A helical minibinder against an archaeal MoaD/ThiS family protein

The binder covers a largely nonpolar stretch of strands and loops on an archaeal MoaD/ThiS family protein, bordered by acidic residues in helices. It is a 79-residue minibinder that meets this surface with its first and fourth helices. All structures and outcomes here are computed, so every statement about binding is a prediction and none is a measurement.

Target sequence: MQARIVLKMPSGETRELIVKEYGKTIEDILVENNIAPDSVVILKDGKPIPVTEKINDGDSIIAIVAFSGG

Starting binder sequence: SMSRFVKQLLVLLKYMADIPPEVEELVDRLVNNPGISKEEQIEILEEIIDYMRENGLDSDEIIAIVDALEENLEMLKNA

This is the structural model for those sequences.
């Protein structure tokens, strides 16, 4: 299984997270990478989805980080 | 009670959009008031969405947030 989350930070920096494990939610990945789940809009195909959604094989997800503590 | 997803969208709207104080108060009322009735939730969401649609959607992200709020409003009306 392989999926990808592209993080767009408030600084303008982008980071790419590769997810290979089954059964993880978007929230799980965000927490593992020290991103507060409440600070992001998760977009899949241009549509916001909840951070509680599981990541599926082949997913390409954009995470817009609105705030990160300054 | 309002879903976690909708509350997150409303909070993110406050940070990402340049909304006036009267709209910010409506957002706060939805987010911070767990006892709010379904009818009042619908009325307030409609007012927020109407404001955003009338006063310019400044980015694709804000447009996507408002579209998602409207979708959840329709789900709330039909529950």
């Amino acid at each position: 299984m392989q999926a990808r989350i592209v993080l767009k930070m408030p600084s303008g920096e982008t980071r790419e997270l590769i997810v290979k494990e089954y059964g993880k939610t978007i929230e799980d990945i965000l927490v593992e990478n020290n991103i507060a789940p409440d600070s992001v809009v998760i977009l899949k195909d241009g549509k916001p989805i909840p951070v509680t959604e599981k990541i599926n094989d082949g997913d390409s997800i954009i995470a817009i980080v609105a705030f990160s503590g300054g | 009670s309002m879903s976690r997803f909708v509350k997150q969208l409303l909070v993110l709207l406050k940070y990402m959009a340049d909304i006036p104080p009267e709209v910010e108060e409506l957002v706060d009322r939805l987010v911070n008031n767990p006892g709010i009735s379904k009818e009042e939730q619908i009325e307030i969401l409609e007012e927020i969405i109407d404001y955003m649609r009338e006063n310019g959607l400044d980015s694709d992200e804000i447009i996507a947030i408002v579209d998602a709020l409207e979708e959840n409003l329709e789900m709330l009306k039909n529950a």

At the outset, the binder's first helix runs from the target's acidic E27 and D38, past P48 and V41, to A66 and F67. Its fourth helix also touches target V41 and P48, and binder E71 forms a salt bridge with target K47. Edits always refer to the binder. Each design is made from, and compared with, the best one so far, called the reference.

The first design combines L12F in the first helix with A68S in the fourth, and it scores above the starting binder. L12 lay against target S39, V40 and V41, whereas F12 spans V41 and I64. Binder S68 touches target P48, as the alanine did. Binder L9 also gains contact with target V41, while binder A64 loses P48. An aromatic ring plausibly suits the two branched hydrophobic residues, but neither edit is isolated. Both are carried forward.

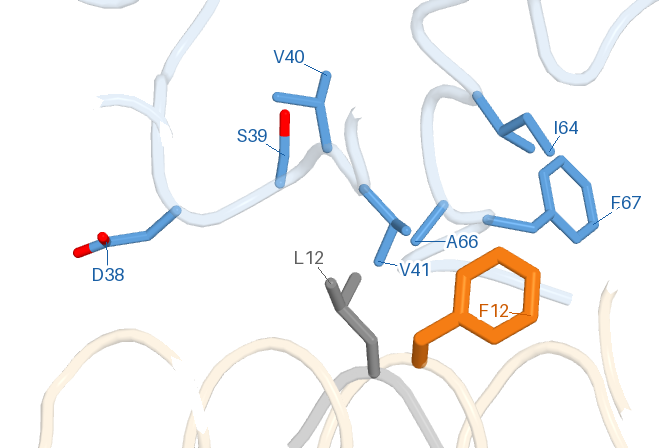
L12F beside target V41 and I64, with the old side chain in gray, the new one in orange and target residues in blue. In every panel, a dashed line is a polar contact in that particular model; only those that persist from model to model count as bonds in the text.

R4H with Q8L, both in the first helix, ranks far worse. In the reference, R4 forms salt bridges with target E27 and D38, and Q8 hydrogen-bonds to D38 and the backbone of P37. The variant cannot be placed reliably on the target. Histidine is short and mostly uncharged, and leucine's side chain cannot hydrogen-bond, so either edit could contribute.

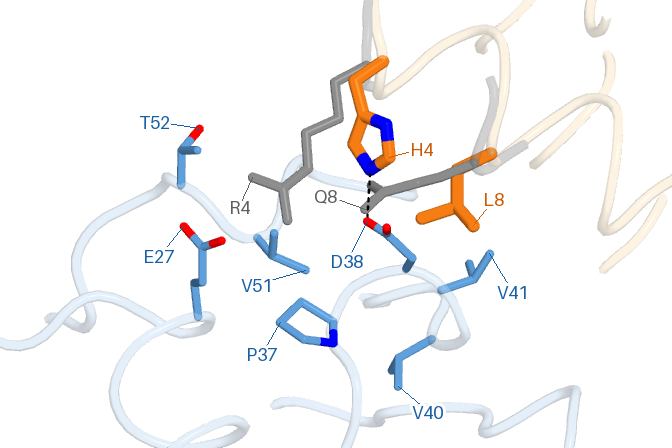
R4H and Q8L near target E27, P37 and D38.

With R4K alone, the modelled interaction gets weaker. Lysine keeps the salt bridge to target D38 but loses the one to E27. Further away, binder M16 loses target A66 and binder I65 loses target V41. Positive charge alone seems insufficient here, perhaps because arginine's longer, forked side chain can engage both acids at once.

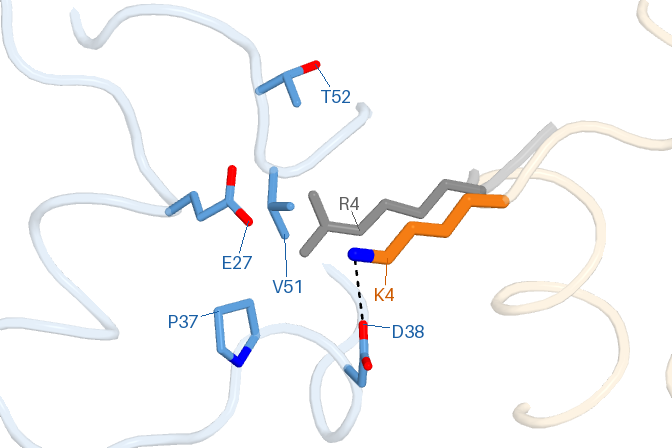
R4K with target E27 and D38.

The calculation favors M16K together with I65V. In the first helix, K16 rests against target A66 as methionine did, presumably through the nonpolar part of its side chain. In the fourth, binder V65 only grazes target V41 and P48, which isoleucine contacted more fully. New contacts join binder Q8 to target D38, binder Y15 to target A66, and binder A64 to target P48. The helices may seat better, though the credit cannot be divided between the edits. Both enter the reference.

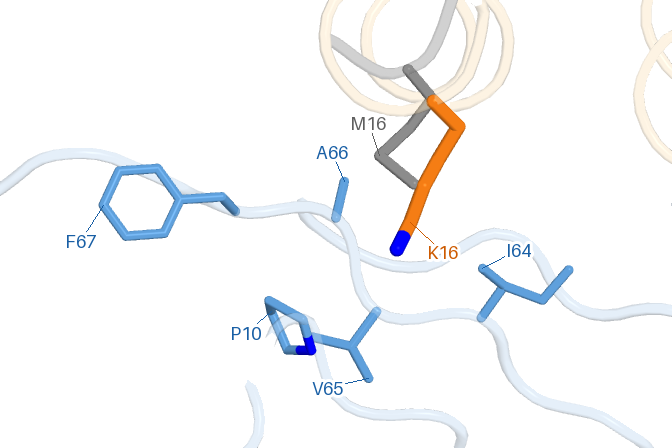
M16K next to target V65, A66 and F67.

V65W scores far below this reference. Where the binder's valine lightly brushed target V41 and P48, tryptophan yields no dependable model of the complex. The likely reason is that there is too little room for a large ring.

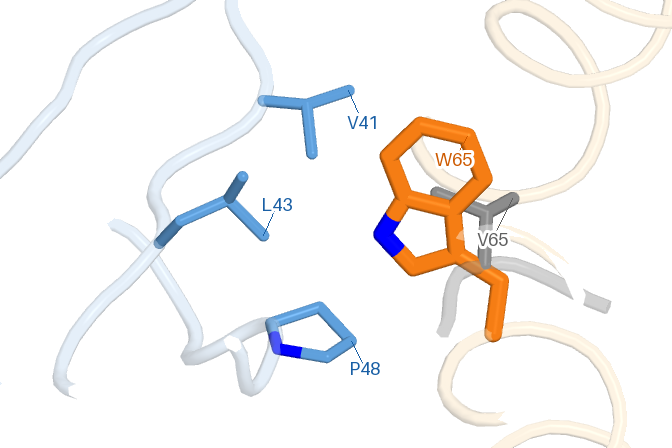
V65W facing target V41, L43 and P48.

R4F ranks worse. Phenylalanine lies against target P37, D38 and V51 but gives up both of arginine's salt bridges. Binder Q8 trades its packing against D38 for a hydrogen bond to the backbone of target V40. The new nonpolar contacts apparently do not repay the lost charge pairing.

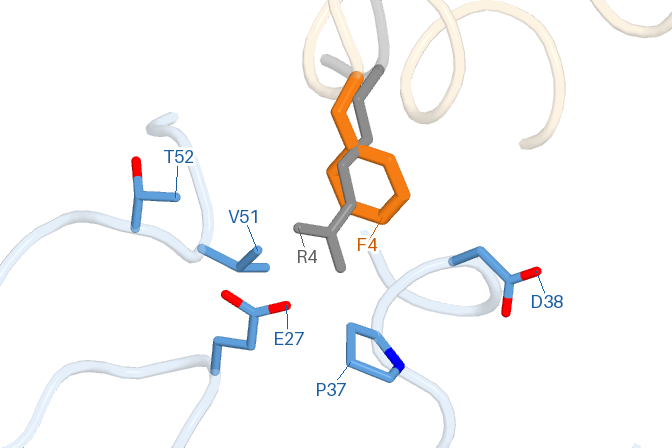
R4F among target E27, P37, D38 and V51.

The edit F12S makes the modelled interaction much weaker. The ring had covered target V41 and I64, while serine makes only glancing contact with V41 and A66. A new hydrogen bond from binder K16 to the backbone of target V65 does not compensate. This single edit suggests that the patch needs a substantial hydrophobic side chain.

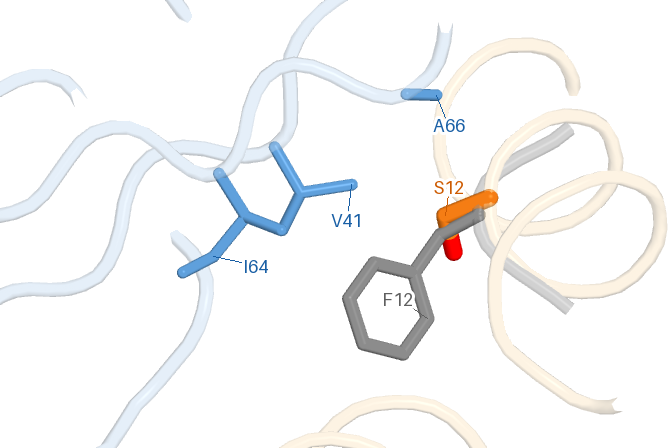
F12S over target V41, I64 and A66.

F12N paired with K16V scores below the reference. N12 still touches target V41 but replaces the packing on I64 with a hydrogen bond to its backbone. V16 reaches target I64 as well as A66, and binder E61 gains a salt bridge with target K8. These contacts may partly offset the missing ring, although the effects of the two edits cannot be separated.

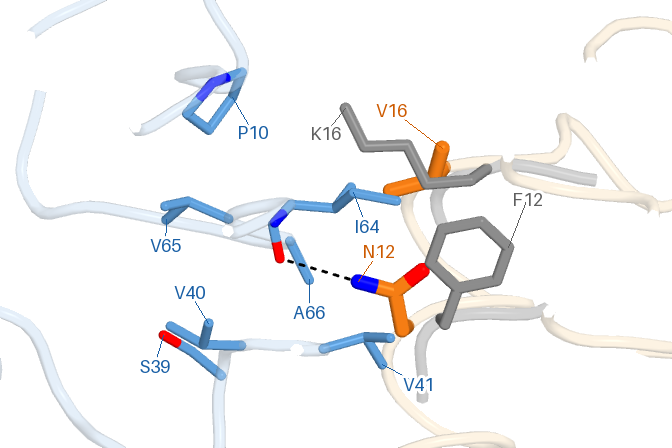
F12N and K16V near target V41, I64 and A66.

F5M leaves the ranking essentially unchanged. Methionine covers target P48, I49 and P50 just as phenylalanine does, although binder A64 loses touch with P48. This proline-rich loop seems to accept a flexible hydrophobic chain as readily as a ring. The reference keeps F5.

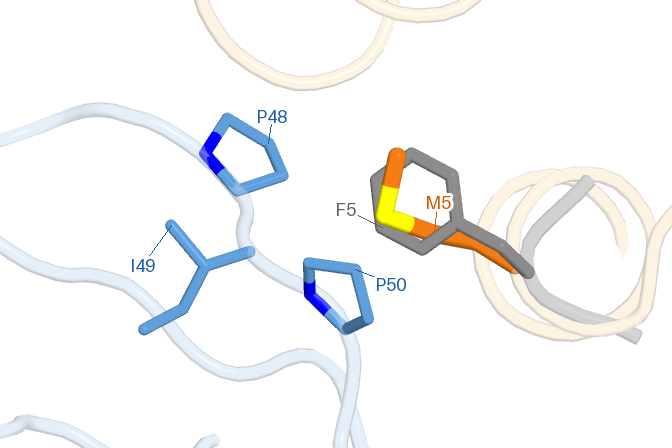
F5M along target P48, I49 and P50.

F5Q with S68I is strongly disfavored by the calculation. In the reference, F5 lies along target P48 to P50, and binder S68 meets P48 from the fourth helix. The variant has no trustworthy placement. A polar amide may suit the loop poorly, or isoleucine may crowd P48.

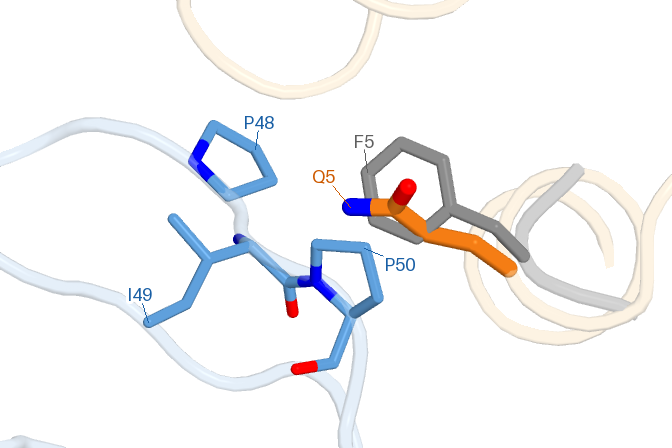
F5Q overlaid on the reference pose, with target P48, I49 and P50.

The design carrying R4L and Y15W ranks far worse. L4 makes no consistent contact with the target, so the bridges to E27 and D38 are gone. W15 touches target A66 and F67, as tyrosine did. The contacts point toward the lost arginine, but a cost from the larger ring is not excluded.

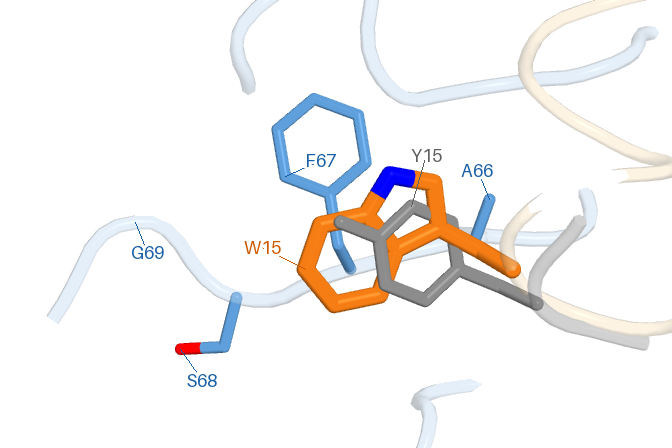
Y15W beside target A66 and F67.

Q8I scores far above the reference and replaces it. Glutamine had hydrogen-bonded to the backbone of target P37 and lain against D38, and isoleucine keeps only the D38 contact. The contacts do not explain so large a gain. One possibility is that a nonpolar side chain is easier to bury here than an amide. The result also suggests that losing Q8's hydrogen bonds was not in itself the problem in R4H with Q8L.

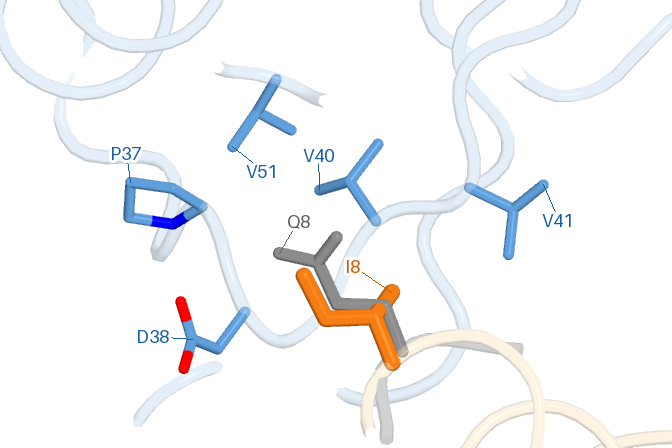
Q8I near target P37, D38 and V40.

Under R4W, the modelled interaction becomes far weaker. The salt bridges to target E27 and D38 cannot form, and the position of the binder is uncertain. Tryptophan lacks the charge, and its bulk may fit this edge less well than phenylalanine's did.

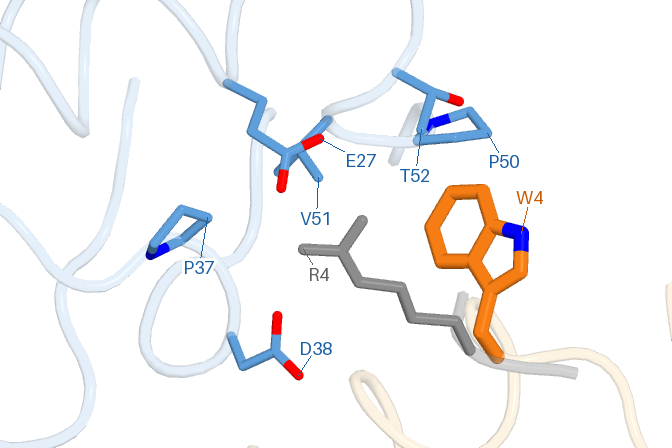
R4W overlaid on the reference pose, near target E27, P37 and D38.

R4E together with E61D also scores far below the reference. E4 finds no lasting partner, while D61 in the fourth helix touches target I64 as glutamate did. Repulsion from target E27 and D38 is the likelier cause, though the edits are not separated.

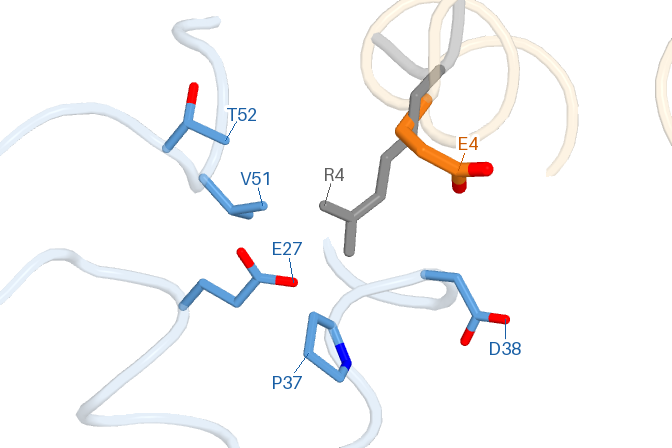
R4E opposite target E27 and D38.

The calculation strongly disfavors R4Q with L9V, and no reliable arrangement of the complex emerges. Neutral glutamine cannot reproduce the salt bridges to target E27 and D38. Valine may also be too short to span target V41 and P48 as L9 does.

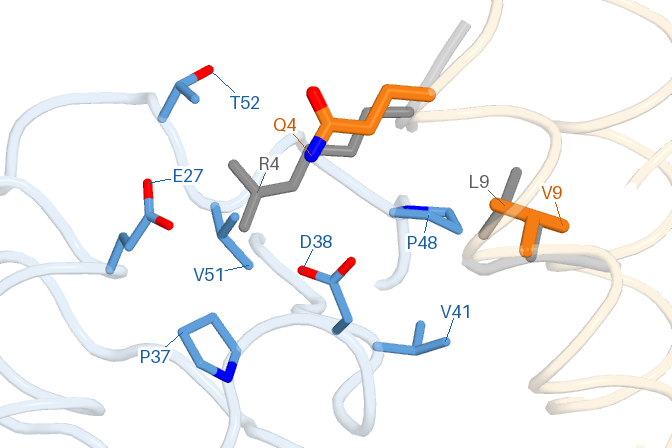
R4Q and L9V overlaid on the reference pose, with target E27, D38, V41 and P48.

L9A with S68N ranks far worse. Both original residues touch target P48, L9 also meets V41, and the variant's placement is unresolved. Alanine could leave a gap in the hydrophobic center, and asparagine could sit poorly against the proline.

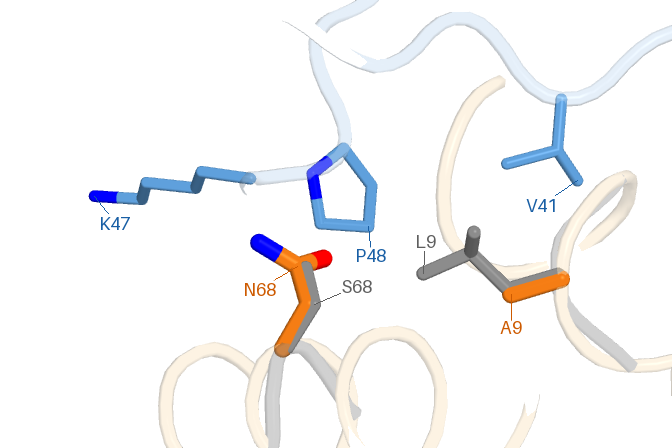
L9A and S68N overlaid on the reference pose, around target V41, K47 and P48.

The best design overall is the one produced by Q8I, which also carries L12F, M16K, I65V and A68S. It ranks far better than the start, and its interface is predicted with confidence.

Final binder sequence: SMSRFVKILLVFLKYKADIPPEVEELVDRLVNNPGISKEEQIEILEEIIDYMRENGLDSDEIIAVVDSLEENLEMLKNA

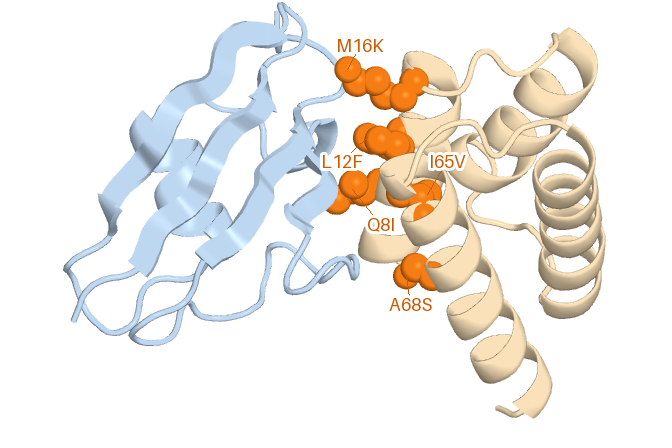
The final complex, with the target in pale blue, the binder in pale orange and side chains that differ from the start as orange spheres.

The predictions favor a binder that lays a hydrophobic face across this target and pairs with its acidic edge. Binder position 4 is best as arginine, bridging target E27 and D38, since every design that replaces it ranks worse. Position 8 favors isoleucine over glutamine against D38. Position 12 favors phenylalanine over small polar residues on target V41 and I64, and position 5 takes phenylalanine or methionine along target P48 to P50. L9 on target V41 and P48 appears worth keeping, although it is edited only in pairs. Binder V11, Y15 and K16 cover the target's A66 and F67 loop, while binder E61 meets target I64 and binder E71 pairs with target K47.

Near target P48, the calculation favors designs with small residues at binder positions 64, 65 and 68, though only position 65 is edited on its own. The changes to avoid are loss of R4, serine at 12 and tryptophan at 65. On the weaker evidence of paired edits, a polar residue at 5, a shorter one at 9 and a larger one at 68 are also disfavored.